The target is pyrroloquinoline quinone biosynthesis protein D from Sphingomonadales.

Target sequence: MTDALRKLDDTYSETAIDDEIVLMSLRSGDFFSLQGTARSIWLLIDGSRTRANIVAALAAEYGVEPGAIAPDLDAFVAELQGVGVLAGG

Starting minibinder: PPPPFARLRRIPPDGRGASPRHSRRLKRPPKDYYDEPERLGLDPVREMRRYFDASVAAARAAQ

The two are predicted to dock like this:
Amino acid sequence: MTDALRKLDDTYSETAIDDEIVLMSLRSGDFFSLQGTARSIWLLIDGSRTRANIVAALAAEYGVEPGAIAPDLDAFVAELQGVGVLAGG
Amino acid sequence: PPPPFARLRRIPPDGRGASPRHSRRLKRPPKDYYDEPERLGLDPVREMRRYFDASVAAARAAQ
């Protein structure tokens, strides 16, 4: 069994403005912008999808091998974990 | 080749680099905004949510 990615809902606030998600860390007060693929990945993290699930979905969408996507998804997940909005690390 | 990959784009503390619609309204709160609720016995998480809501409302009103 692989673990689903999990948002830490008590650590941030978010809202959608047009095609952008604006997110603020409740710990630091920093604001972030999620657009395009970043917004799509954030929305895919619904508590049921693992890292591998998201890599596969993106690879299929872009028509590339999962290995071409995985390092970049891992880097983005690490950014989310680093600012404290995503569990794990 | 795959498209440029997603990055978590930080908006600078003064609000520069936010979209023109909400530029300058999405500023990081001042340092005393963090410290004052705890000194006053308030819930700092709730106060930061209030700050976020006010910032967004201001950004939408400025459109």

All structures and effects on binding are computational calls from a model's assessment of the interface, not measurements.

Round 1 makes A6->M/M48->Y, and the binder is predicted to be looser than the starting design. Binder A6 sits in a loop against target T37, A38 and F76, and M48, in the second helix, rests on target M24 and L26. The variant has no reliable pose. Both replacements are bulkier, so crowding at either site is plausible.

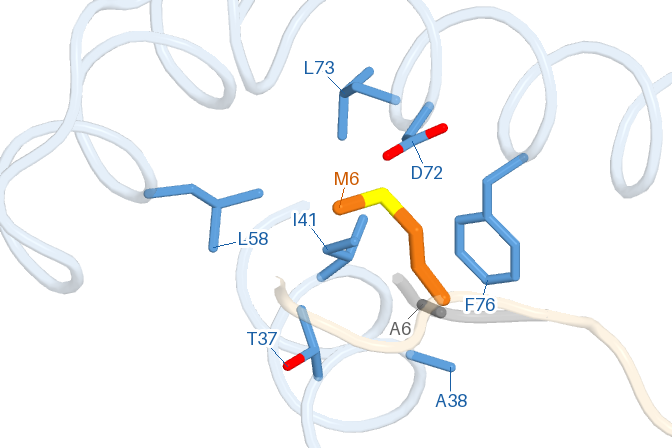
A6->M near target T37, A38 and F76, with the old side chain gray, the new one orange and target residues blue. Here and below, any dashes link polar atoms that lie close in one sampled model; a bond that most other predictions lack is treated as absent in the text.

Round 2, K27->L, seems to hurt predicted binding badly. Binder K27 is a loop residue that only grazes target F31, and with leucine the model cannot place the binder confidently. So slight a contact does not explain the loss. The starting design remains the parent sequence.

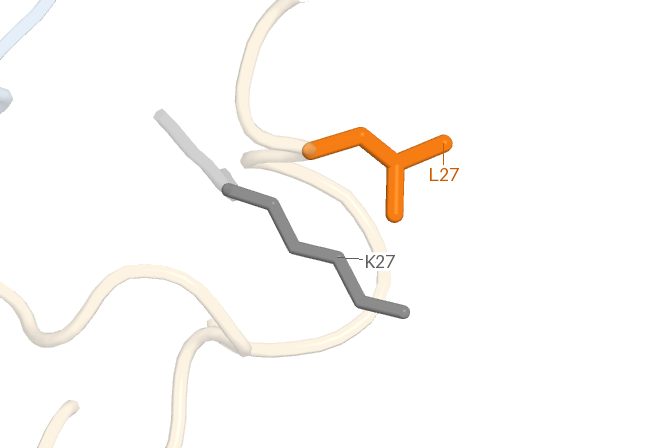
K27->L, with no target residue close enough to draw.

In round 3, if F5->M/S19->D/H22->R is made, the binder is expected to bind better. Binder H22 lies against target I17 and hydrogen-bonds to E20, whereas R22 forms salt bridges with target D18 and D19, taking over D18 from binder R21. Position 5 stays against target D72, and position 19 loses a faint touch on target E20. Arginine suits this acidic loop, though its share of the gain is not isolated. The variant becomes the parent sequence.

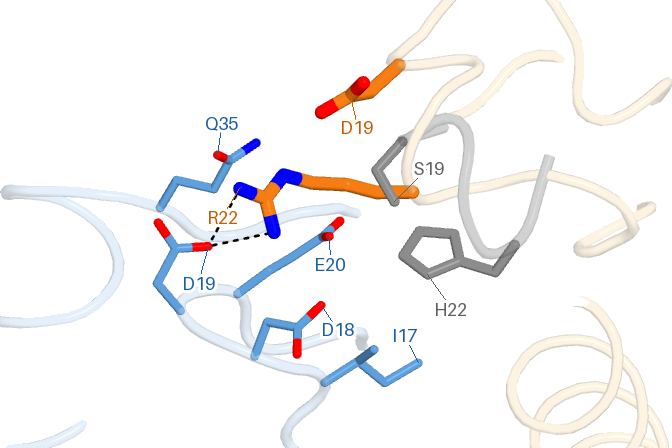
H22->R and S19->D near target I17, D18, D19 and E20, with the old binder laid onto the new pose.

In round 4, the model says L8->K/R60->Y likely diminishes binding sharply. Binder L8 nestles among target F32, L34, E79, L80 and V83, while R60 hydrogen-bonds to target T15 and the backbone of A16. No dependable pose remains. A charge in a mostly hydrophobic pocket and the loss of arginine's hydrogen bonds could each be costly.

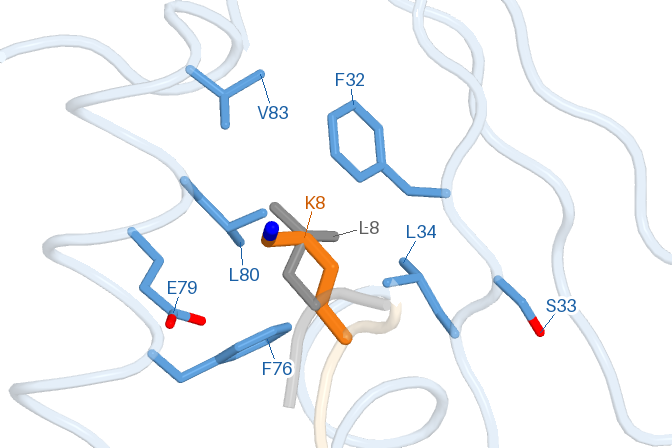
L8->K among target F32, L34, F76, L80 and V83.

Round 5 makes R9->M/R10->L/R49->E, leaving predicted binding on par with the parent sequence, which is retained. Binder position 9 pairs with target S33 through the backbone, which methionine does too, and L10 still lies on target D30 and F32. E49 gives up arginine's salt bridge to target D10 and hydrogen bond to S13 but stays against target L26. Those polar contacts appear dispensable, or their loss is offset.

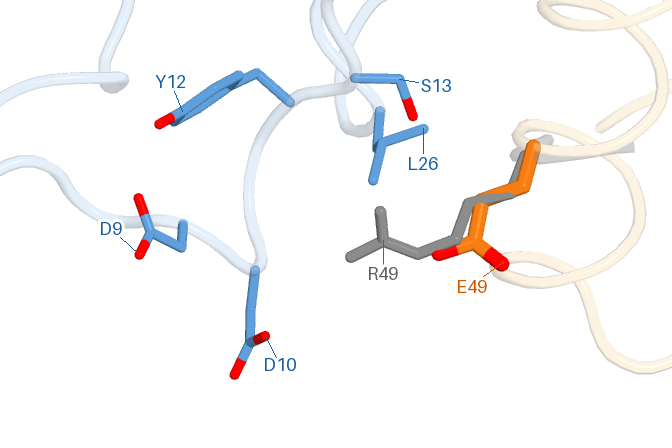
R49->E near target D10, S13 and L26.

Round 6, M5->N/R10->W/K27->Y, looks very damaging to predicted binding. In the parent sequence, M5 leans on target D72, R10 covers target D30 and F32, and K27 skims target F31. The variant's placement is too uncertain to read new contacts, so no single edit can be blamed.

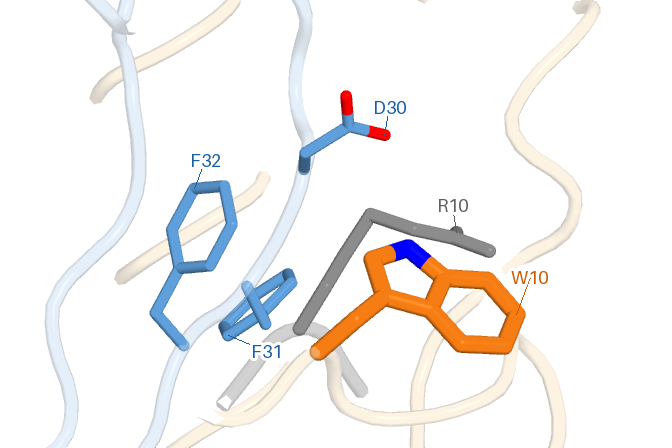
R10->W beside target D30, F31 and F32.

In round 7, with D19->G/D35->E, the binder is expected to bind better. Neither binder position steadily touches the target before or after. Elsewhere, binder R10 gains a salt bridge to target D30, and R21 to target D19 and E20, while Y34 loses hydrogen bonds and R49 its salt bridge. Removing a negative charge and adding flexibility may help the loop approach the acidic target, but the edits are not separated. Both are carried forward.

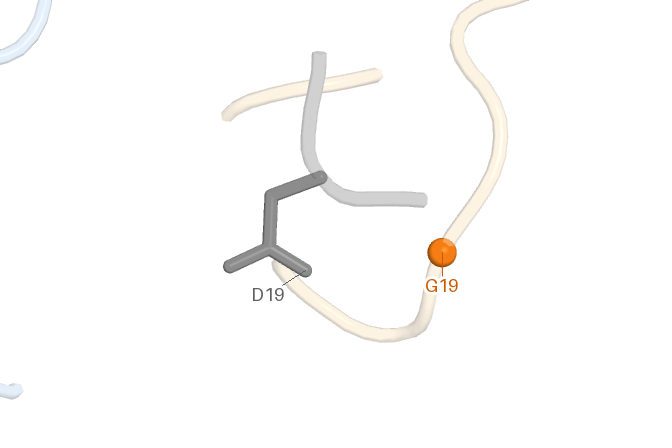
D19->G, with the old binder laid onto the new pose and no target residue close enough to draw.

Round 8 applies K27->L to this parent sequence, and the model says it likely diminishes binding. Leucine brushes target F31 just as lysine does, so direct contacts again offer no explanation. The positive charge may matter near an acidic surface, or lysine may better support the loop's shape.

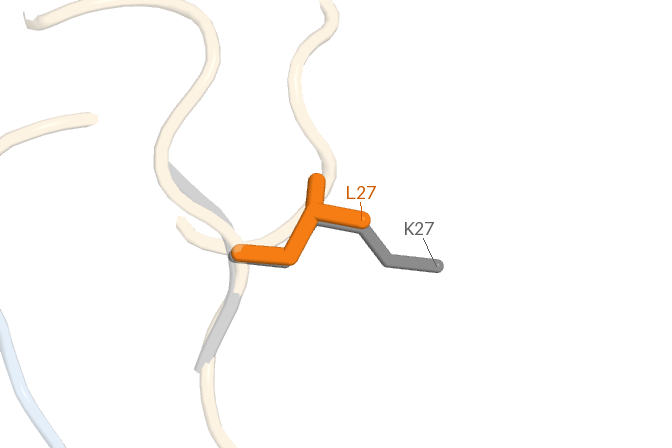
K27->L, with no target residue near enough to appear.

Round 9 makes R21->K/F52->S, and the binder is predicted to be looser than the parent sequence. Binder K21 keeps the salt bridge to target D19 but not to E20. F52, in the second helix, spreads across target S13, E14, T15, M24 and F31, whereas serine reaches only M24 and hydrogen-bonds to S13. Lost aromatic coverage is a plausible cause, though the lysine may contribute.

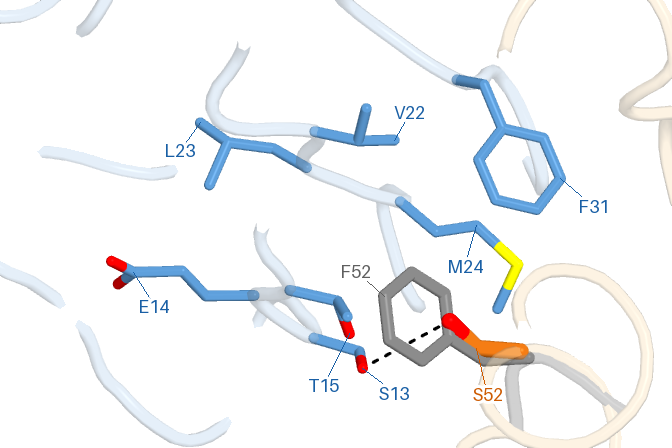
F52->S facing target S13, T15, M24 and F31.

Round 10, P4->L/R28->Y/R60->N, seems to weaken predicted binding greatly. Binder position 4 loses its backbone hydrogen bond to target T37, and neighboring P3 leaves target Y62 and I69. Y28 trades a salt bridge with target D30 for contact with F31, including a backbone hydrogen bond. N60 lacks arginine's bonds to target T15 and A16. The losses at both ends of the binder probably outweigh the new contacts.

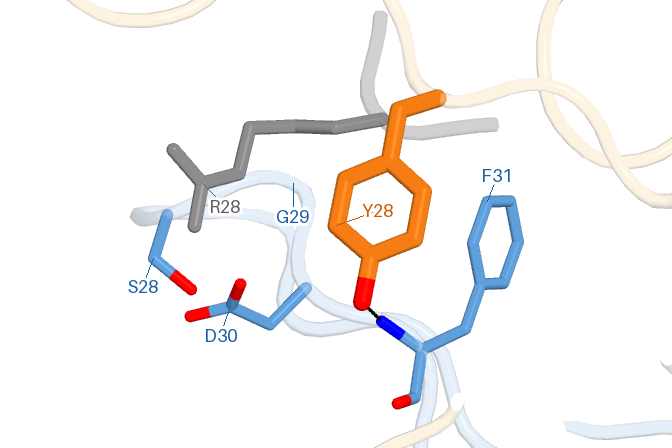
R28->Y beside target G29, D30 and F31.

In round 11, if M5->F/A18->P/K31->E is made, the binder is expected to bind worse. Binder F5 meets target D72 as methionine does, and positions 18 and 31 make no lasting contact with the target. The contacts do not account for the drop. A stiffer loop or the charge reversal might.

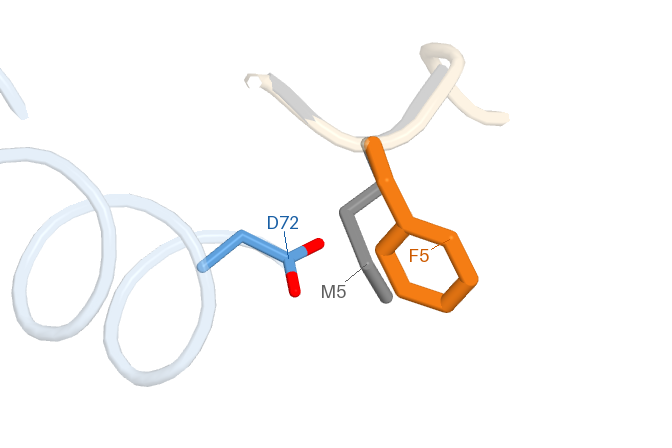
M5->F beside target D72.

In round 12, the model says P37->A likely enhances binding. Binder position 37, in the first helix, makes no lasting target contact as either residue. Binder R28 gains a hydrogen bond to the backbone of target S28, while Y34 loses contact with S28 and R21 its salt bridge to target E20. The benefit is presumably indirect, perhaps because alanine lets the helix settle differently. The edit joins the parent sequence.

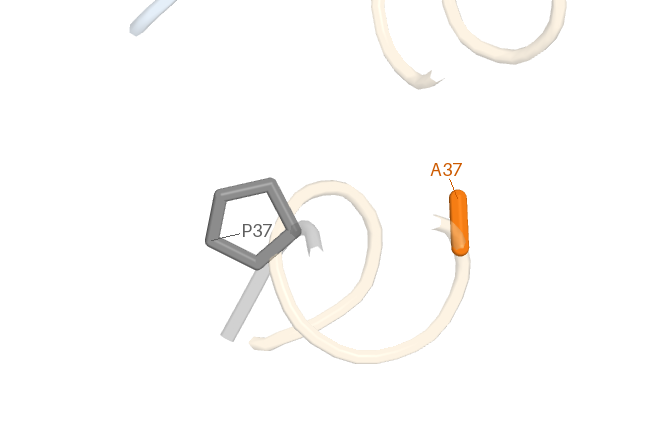
P37->A, with the old binder laid onto the new pose and no target residue close enough to draw.

Round 13 makes L8->V/Y34->S/F52->Y, and the binder is predicted to be far looser than the parent sequence. The shorter V8 no longer reaches target V83, and S34 loses tyrosine's hydrogen bond to target R27. Y52 keeps phenylalanine's contacts and adds hydrogen bonds to the backbone of target T15 and V22. An underfilled pocket, the lost tyrosine or the cost of burying a hydroxyl could each contribute.

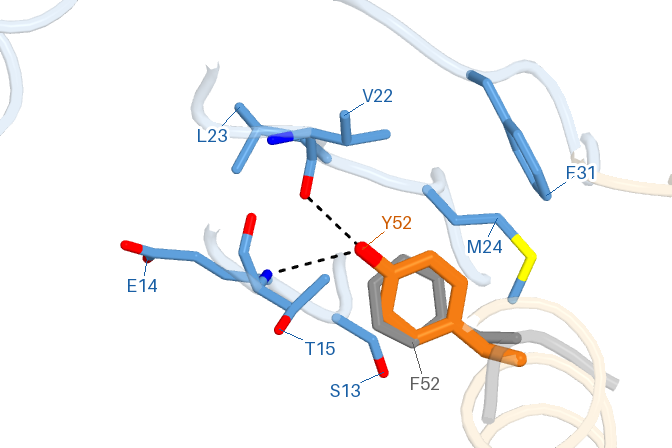
F52->Y near target T15, V22, M24 and F31.

Round 14, G17->S, appears neutral for predicted binding. Neither residue engages the target from this binder loop. Binder R21 regains its salt bridge to target E20 and P4 loses its hydrogen bond to target T37, with no net effect. The parent sequence keeps glycine.

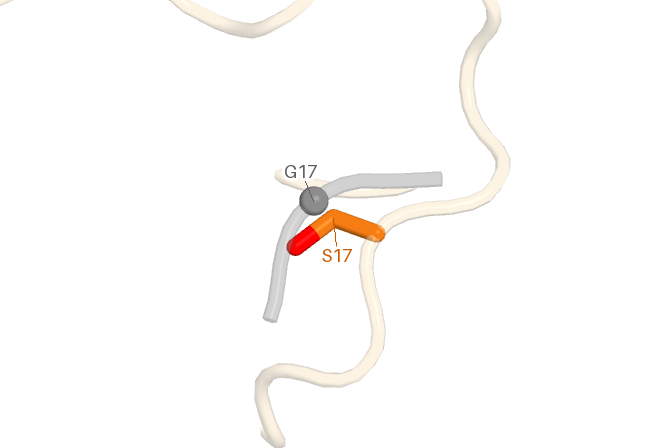
G17->S, with no target residue within drawing range.

In round 15, with L8->I/R22->K, the binder is expected to bind about equally well. Binder I8 loses touch with target F76 and L80 but holds F32, L34, E79 and V83. K22 preserves the salt bridge to target D18 and also rests on I17. Keeping a hydrophobic side chain of the same size and a positive charge seems sufficient. Neither edit is adopted.

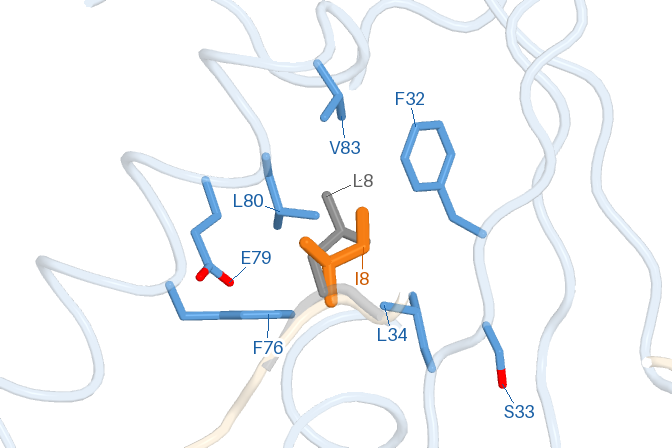
L8->I among target F32, L34, E79 and V83.

In round 16, the model says P2->M/K27->R/V45->R likely enhances binding. Binder P2 only skirts target V64, whereas methionine lies against both V64 and A68. R45, in the second helix, settles onto target L26, which valine scarcely reaches, and R27 keeps the charge and the light touch on target F31. Longer side chains covering hydrophobic surface may explain the gain, though none is tested alone. All are kept.

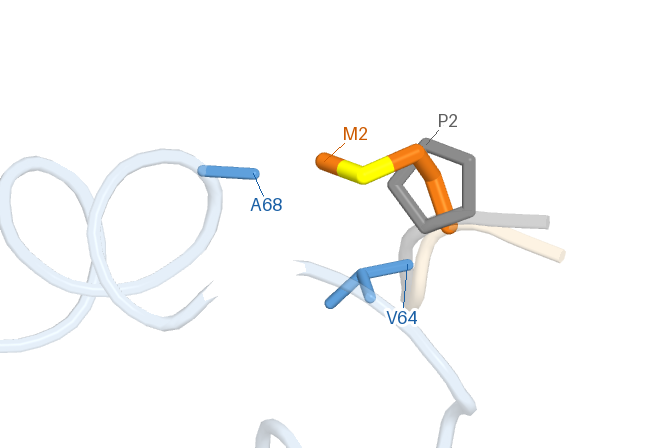
P2->M beside target V64 and A68.

This variant is the best overall, with a confidently modelled interface and far better predicted binding than the start: PMPPMARLRRIPPDGRGAGPRRSRRLRRPPKDYYEEAERLGLDPRREMRRYFDASVAAARAAQ

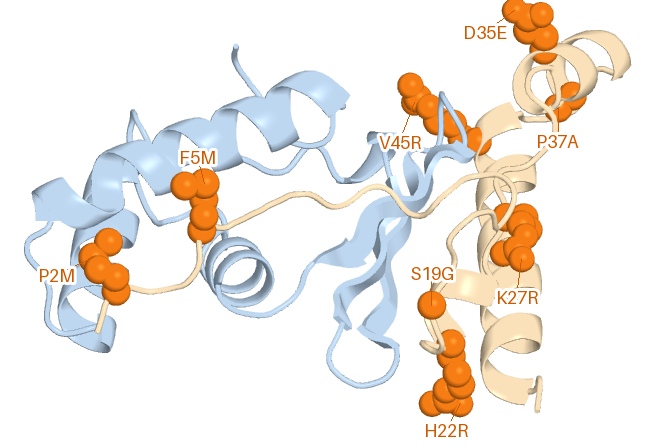
The whole final complex, with the target pale blue, the binder pale orange and side chains that differ from the start as orange spheres.

Against this target, the predictions favor a binder with leucine or isoleucine at position 8, in the pocket around target F32, L34 and V83, followed by backbone pairing of positions 9 and 11 with target S33 and F31. The second helix supplies phenylalanine at 52 over target T15, M24 and F31, long side chains at 45 and 48 against target L26, and arginine at 60 for target T15 and A16. Near the N terminus, the favored design has methionine at 2, prolines at 3 and 4 and a small residue at 6.

Positive side chains at binder positions 21, 22 and 24 match target D18, D19 and E20, and arginine at 28 matches target D30. Away from close contact, the predictions favor a basic residue at 27 and alanine over proline at 37. They argue most directly against leucine at 27. With less certainty, because the edits come in groups, they also disfavor a charged or shorter residue at 8, serine or tyrosine at 52, extra bulk at 6 or 48, and replacing R60.